Scientist: The surface this nanobody covers on bacterial acylphosphatase is a helix and the exposed strand beside it. Both chains are numbered sequentially, without an antibody numbering scheme.

The target is: MPVASRRIVVSGFVQGVGFRAFVLREAQRLGVRGRVWNRPDGRVEAILEHEDAETLAALIQRIEAGPGRVDSVQVSEGAEHGFSDFQITTPQGQV

The starting nanobody is: QVQLQESGGGLVQAGGSLRLSCAASGRTSILILMGWFRQAPGKEREFVAAVSQSQRITYNADSVKGRFTISRDNAKNTVSLQMNSLKPEDTAVYYCAASKSADYLLSYFDYWGQGTQVTVSS

The predicted pose of the binder on its target:
């Protein structure tokens, strides 16, 4: 099965409110691999990978319900990176 | 049964803007995604943008990211596509589409409009 990949950018009051930890927990629960990080502009960005595109859609719906205030979630096709787990990173890729 | 009707297409000069609209009728409460695809002559139909039933989750093709904005009005059962900074390569027939699935793959869209022509002159 090919791996589906999505890049998301979440706008709103989403930094400093446990949002990345929430995304990590939901991704682990659904078996989604990838990375999530804070952007310098106050948004949260993530790359999400899974074999089942509907599983990625389910995770994105959970992310919309995350802590703080989610104003919008922008989704685009991601490049496949082949992540083996899900981690919180910095913008520079540090865990 | 769901019916989709597009409007707002036309001829515009490069750098210009157009706003497409799509009205949905019938059993619209089952529609998870509404959005737009386009097809240029001799090319395959490609995804442009979609928006969720919550109106807050948007999907955009990389080729239109930052230039096109999709919005959805559930009270009016419409989806709109604001197209700014238009380029000749945006010339295509634009199709409104709707899906009962939360993913934007072409095969998941079961409901289609008849299409509206957008032509961007250089």
């Amino acid at each position: 099965m090919p791996v589906a990949s999505r890049r998301i950018v979440v706008s709103g009051f989403v930094q400093g409110v446990g949002f990345r930890a929430f995304v990590l927990r939901e991704a682990q629960r659904l078996g989604v691999r990838g990375r999530v990080w804070n952007r310098p502009d106050g948004r949260v960005e993530a790359i999400l990978e899974h074999e089942d595109a509907e599983t990625l859609a389910a995770l994105i719906q959970r992310i919309e319900a995350g802590p703080g205030r989610v104003d919008s979630v922008q989704v685009s096709e991601g490049a496949e990176h082949g992540f083996s787990d899900f981690q919180i990173t910095t913008p520079q890729g540090q865990v | 049964q769901v019916q989709l009707q597009e409007s707002g297409g036309g001829l515009v000069q490069a750098g210009g803007s157009l706003r497409l609209s799509c009205a949905a009728s019938g059993r619209t409460s089952i529609l998870i995604l509404m959005g737009w695809f386009r097809q240029a002559p001799g090319k395959e139909r490609e995804f442009v943008a979609a928006v969720s039933q919550s109106q807050r989750i948007t999907y955009n093709a990389d080729s239109v990211k930052g230039r096109f904005t999709i919005s959805r009005d559930n009270a009016k059962n419409t989806v709109s596509l604001q197209m700014n900074s238009l380029k000749p390569e945006d010339t295509a027939v634009y199709y409104c589409a709707a899906s009962k699935s939360a993913d934007y793959l072409l095969s998941y869209f079961d409901y289609w409009g008849q299409g509206t022509q957008v032509t961007v002159s250089s």

How do they meet?

Colleague: The binder's CDR2 pairs backbone to backbone with the target's V73 and V75 and reaches the helix at I60, Q61 and E64. CDR3 meets the target's R6 and A53. All structures here are models, and the effects on binding are predicted by scoring them, not measured.

Scientist: The first round is R56S in CDR2. The arginine lies against the target's E64 and D71, forms a salt bridge with E64 and bonds to the backbone of V73. What happens?

Colleague: Predicted binding is weaker, so the starting sequence remains the working design. Serine keeps the backbone bond and hydrogen-bonds to E64, but probably cannot make up for the lost charge and reach along this acidic patch.

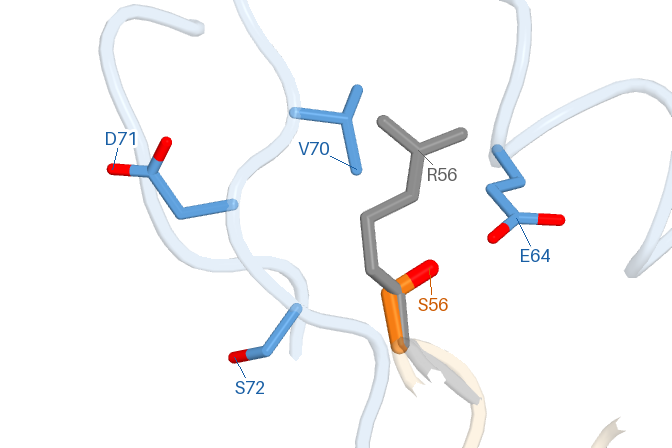
R56S beside the target's E64, D71 and S72, with the old side chain gray, the new one orange and target residues blue. Each close-up shows one of several predicted models, with close polar atoms joined by dashes; the text counts only contacts that most of the models share.

Scientist: What about I32Y+L106M, in CDR1 and CDR3? Neither original residue has a steady contact with the target.

Colleague: The pair ranks higher and becomes the working design. Y32 hydrogen-bonds to the target's Q61, and the binder's Y108 gains a hydrogen bond to the target's E54. M106 makes no lasting contact. Tyrosine's length and hydroxyl plausibly suit the polar helix surface, though the two mutations aren't separated.

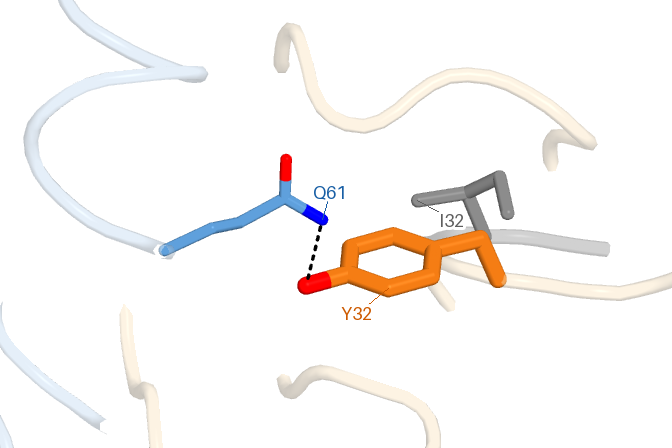
I32Y next to the target's Q61.

Scientist: L105R replaces a CDR3 leucine that has no consistent partner on the target. How does it fare?

Colleague: It is expected to be a stronger binder, and it carries forward. R105 only grazes the target's A53, so the contacts don't explain the gain.

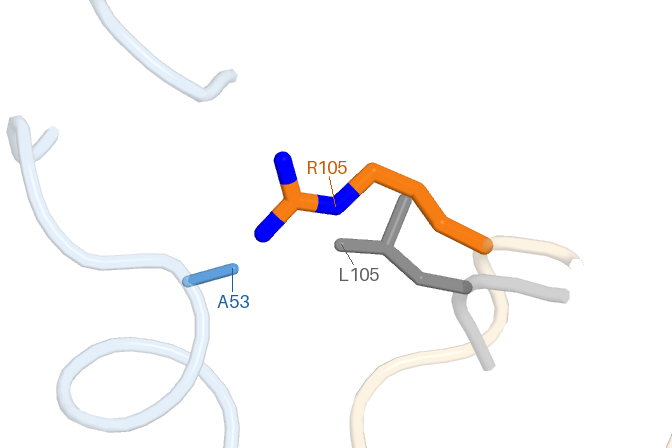
L105R near the target's A53.

Scientist: Next door, Y104 rests against the target's R6. What does Y104D do?

Colleague: It is inferior by the score, and tyrosine stays. The aspartate does form a salt bridge with R6, but a broad ring along the arginine is apparently worth more here. An exposed charge pair has to compete with water.

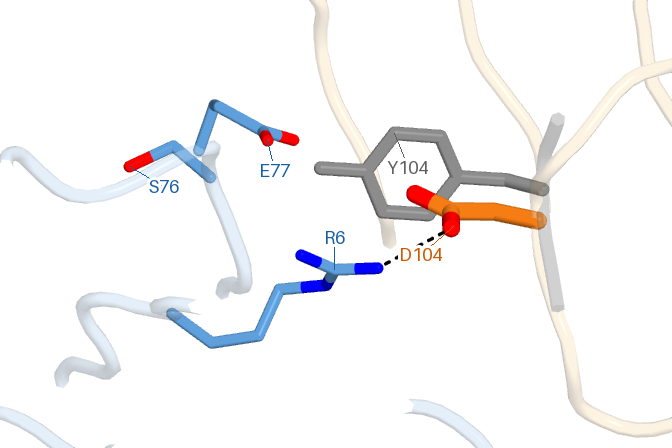
Y104D with the target's R6, S76 and E77.

Scientist: And S101G, where the CDR3 serine just brushes the target's E54?

Colleague: Predicted binding is about the same, and the working design keeps serine. Glycine loses that faint contact, which suggests it contributes little.

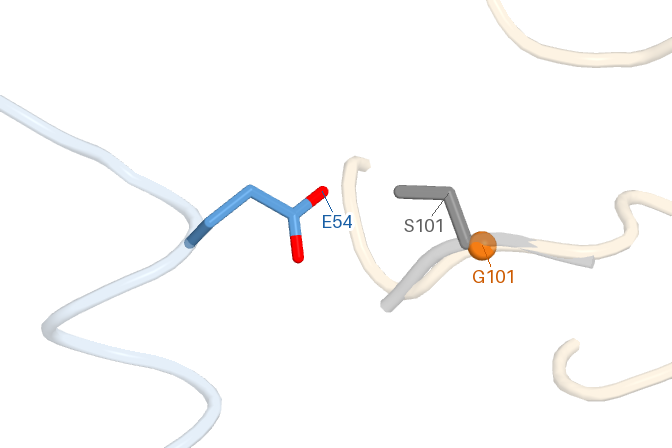
S101G near the target's E54.

Scientist: In CDR2, T58 makes backbone hydrogen bonds with the target's V73 and V75. What comes of T58P?

Colleague: It ranks far lower and is dropped. The model can no longer place the binder reliably. Proline lacks an amide hydrogen and restricts the backbone, so it likely disrupts the strand pairing.

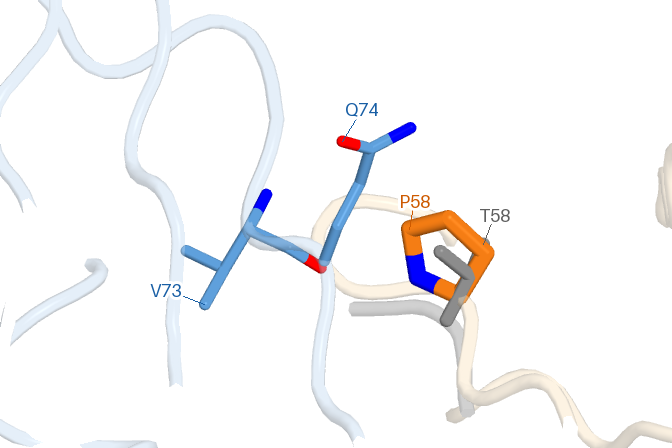
T58P, laid onto the earlier design's pose, with the target's V73 and Q74.

Scientist: Now R56I+I57L. R56 has its contacts with the target's E64, D71 and V73, while I57 nestles among the target's I60, Q61, E64 and V73.

Colleague: Predicted binding is far weaker, so both original residues stay. There is no trustworthy bound structure to read. Losing the salt bridge could matter, as could moving the side-chain branch at 57, since isoleucine favors a strand more than leucine does.

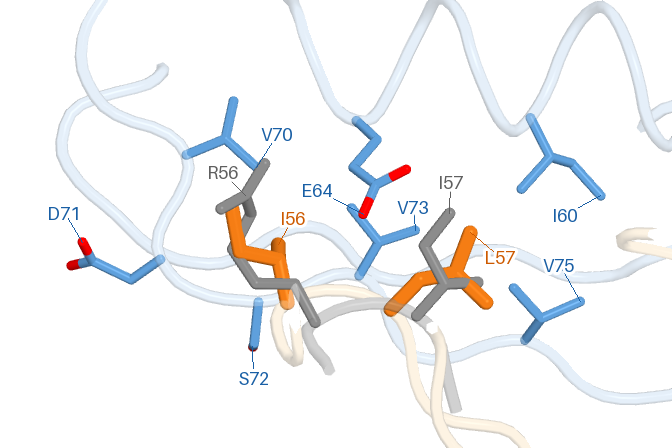
R56I+I57L with the target's I60, E64, D71 and V73.

Scientist: What about T58I, again at the threonine paired with the target's V73 and V75?

Colleague: The score is essentially level, and threonine remains. I58 preserves both backbone bonds and leans on the target's Q74, while I57 loses contact with the target's V73. Together with the proline result, this suggests that position 58 mainly supplies a backbone able to pair.

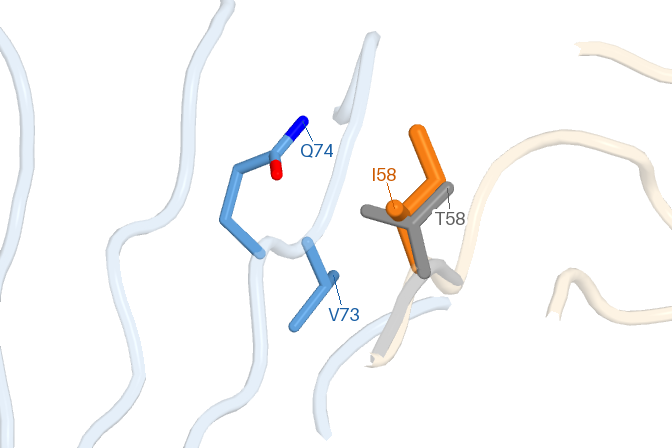
T58I alongside the target's V73 and Q74.

Scientist: D103E+R105H changes CDR3. In the working design, D103 sits near the like-charged E54 of the target, and R105 skims the target's A53. What is the result?

Colleague: This one is superior by the score and becomes the working design. E103 forms a salt bridge with the target's R6, a pairing D103 had at the start but no longer made. H105 has no steady contact. Y108 now also lies against the target's E54, and I57 loses the target's Q61. Glutamate's extra carbon may carry the charge toward R6 and away from E54, but histidine could share the credit.

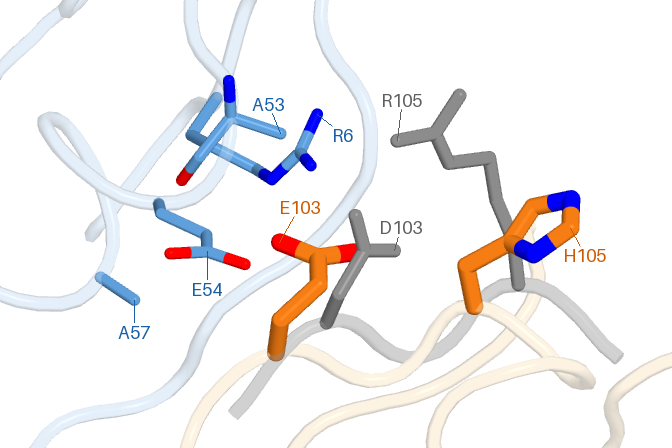
D103E+R105H with the target's R6, A53, E54 and A57.

Scientist: How about R56T+T58I? That replaces the arginine bridging to the target's E64 and the threonine bonded to its strand.

Colleague: It ranks about the same, so the working design stands. T56 hydrogen-bonds to the target's E64, touches E64 and S72, and keeps the backbone bond to V73. I58 keeps its pairing and meets the target's Q74, and I57 regains the target's Q61. The salt bridge therefore looks replaceable, perhaps because these added contacts compensate.

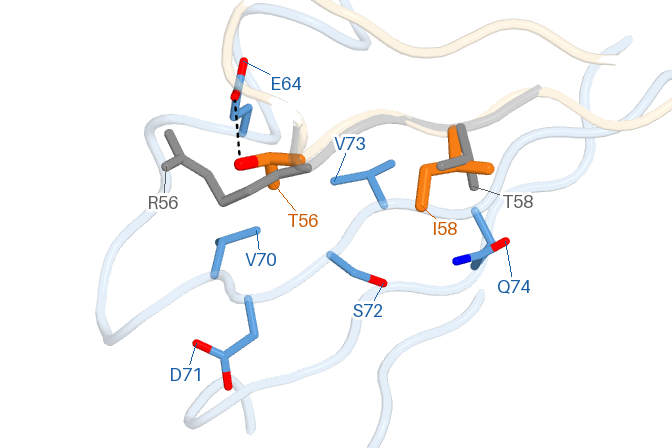
R56T+T58I with the target's E64, S72, V73 and Q74.

Scientist: Then R56Y+I57L, with R56 on the target's acidic patch and I57 against the target's I60, E64 and V73?

Colleague: It is expected to be a far weaker binder and is set aside. Its placement on the target is uncertain. Both variants containing I57L behave this way, which casts suspicion on leucine, although each also removes R56.

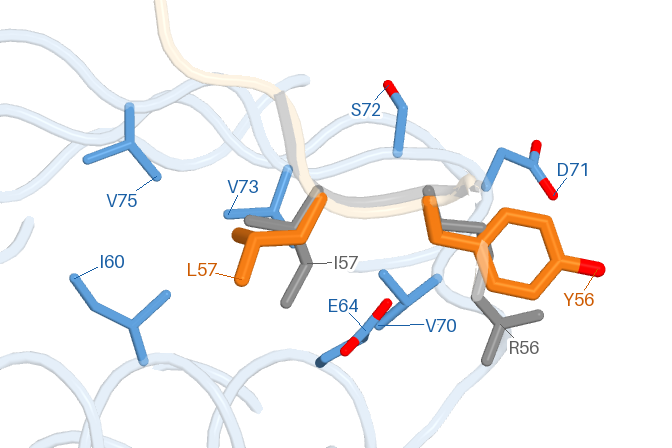
R56Y+I57L with the target's I60, E64, D71 and V73.

Scientist: Y104F+Y108L swaps two CDR3 tyrosines. Y104 contacts the target's R6, and Y108 both touches and hydrogen-bonds to the target's E54.

Colleague: The variant is far inferior by the score, and both tyrosines stay. F104 meets the target's E77 instead of R6, L108 has no stable partner, and E103 picks up the target's A53. Both hydroxyls are gone, along with the ring at 108, so the loop probably loses its seating.

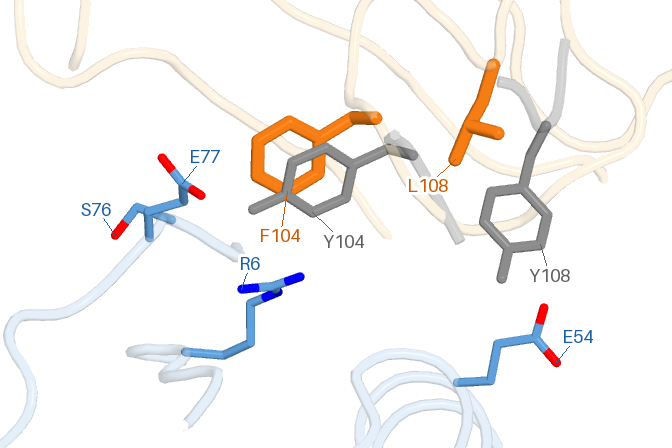
Y104F+Y108L with the target's R6, E54, S76 and E77.

Scientist: What does I57V+Y108W do? I57 sits against the target's I60, E64 and V73, and Y108 holds the target's E54.

Colleague: Predicted binding is much weaker, and neither mutation is kept. V57 retains the same partners, whereas W108 loses E54. The bulkier ring without a hydroxyl is the more visible suspect, though the smaller valine may also fill its space less well.

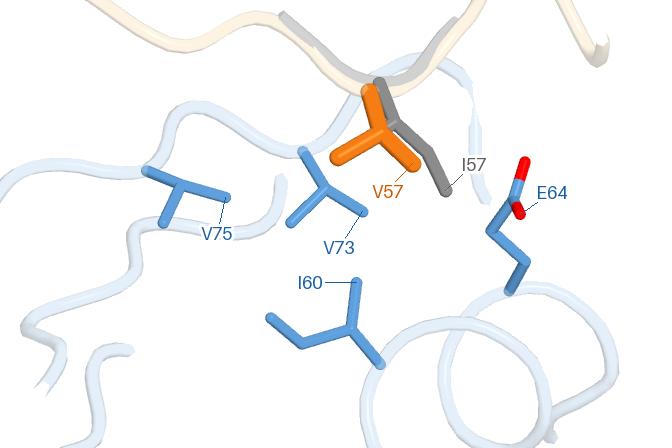
I57V with the target's I60, E64, V73 and V75.

Scientist: And R56I+Y104D, replacing the arginine at the target's E64 and D71 and the tyrosine at its R6?

Colleague: That ranks much lower and is discarded. I56 keeps the backbone bond to the target's V73 and touches E64 and S72, with no salt bridge. D104 now lies near the negative charge of the target's E54, while E103 loses the target's R6 and Y108 loses E54. Repulsion may be displacing CDR3, in keeping with the earlier setback for Y104D alone.

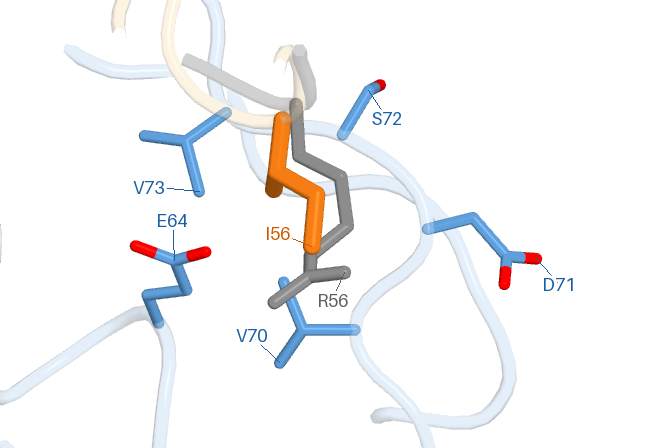
R56I with the target's E64, D71, S72 and V73.

Scientist: In Y32E+Y59W, the original tyrosines rest on the target's Q61 and V75, respectively. How does it compare?

Colleague: We would expect a much weaker binder, so the working design is unchanged. E32 hardly reaches Q61, while W59 still contacts V75. Losing the ring at 32 and bringing an acid toward an acidic helix could both hurt, but tryptophan's bulk can't be ruled out.

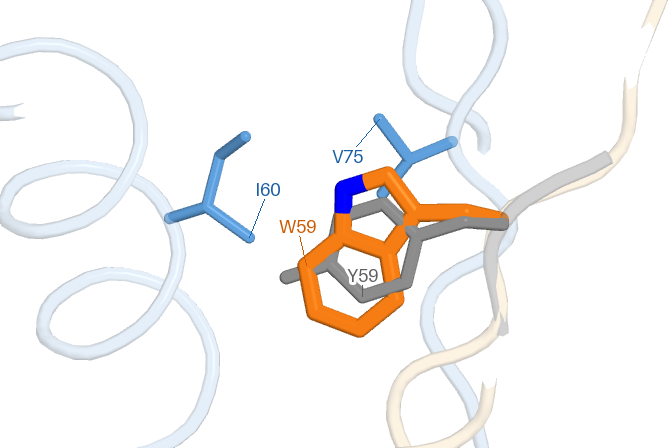
Y59W with the target's I60 and V75.

Scientist: Y32I+M106P restores the starting isoleucine where tyrosine meets the target's Q61, and replaces a methionine with no steady target contact.

Colleague: By the score it is greatly inferior, and it isn't adopted. Neither new residue engages the target consistently. Y108 loses both interactions with the target's E54, while E103 gains the target's A53. Proline may reshape CDR3, adding to the loss of the Q61 contact.

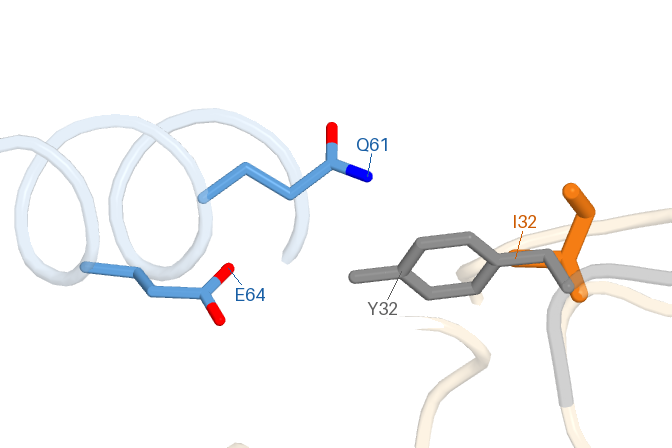
Y32I with the target's Q61 and E64.

Scientist: What about Y59M+E103I? Y59 lies on the target's V75, and E103 pairs with its R6.

Colleague: Predicted binding is far weaker, and both mutations are left behind. M59 spreads across the target's V75, S76 and E77, and I103 touches the target's A53 and E54. However, the R6 salt bridge disappears and Y108 lets go of E54. The added nonpolar contacts seem a poor exchange for those polar ones.

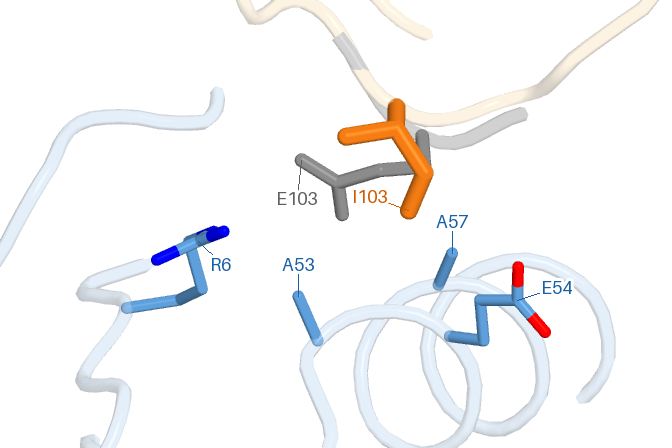
E103I with the target's R6, A53, E54 and A57.

Scientist: Which design comes out best overall?

Colleague: The one formed in round nine, carrying I32Y+D103E+L105H+L106M. It ranks far higher than the start, and its modelled interface is confident. That model also shows the binder's K65 hydrogen-bonding to the target's S76, and A102 against the target's Q61.

Its sequence is: QVQLQESGGGLVQAGGSLRLSCAASGRTSILYLMGWFRQAPGKEREFVAAVSQSQRITYNADSVKGRFTISRDNAKNTVSLQMNSLKPEDTAVYYCAASKSAEYHMSYFDYWGQGTQVTVSS

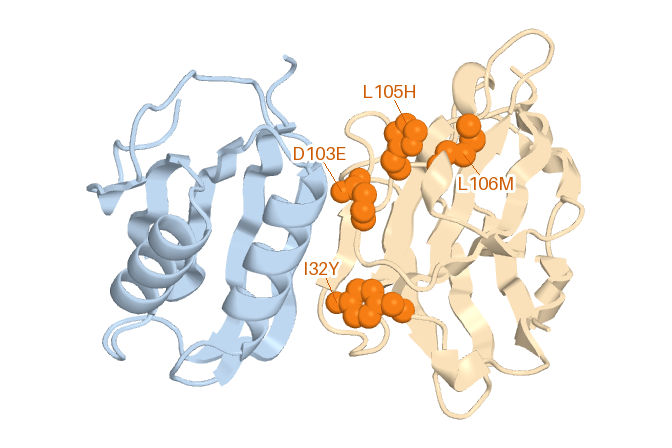
The final complex, with the target pale blue, the binder pale orange and side chains that differ from the start as orange spheres.

Scientist: So what does this target want from a binder?

Colleague: The predictions favor an intact strand pairing, through the backbones of binder positions 56, 58 and 60, with the target's V73 and V75. Threonine or isoleucine serves at 58, and isoleucine is the best-supported choice at 57, beside the target's I60 and V73. The target's E64 takes a hydrogen bond from S54 and suits arginine at 56, or threonine when combined with I58.

Around that core, they favor tyrosine at 32 for the target's Q61, at 59 for V75 and at 108 for E54, with glutamate at 103 and tyrosine at 104 both engaging R6. Much of that evidence comes from paired mutations. They argue most directly against proline at 58, serine at 56 and aspartate at 104. More tentatively, they advise against leucine at 57, proline at 106, and any change that pulls CDR3 away from the target's R6 and E54.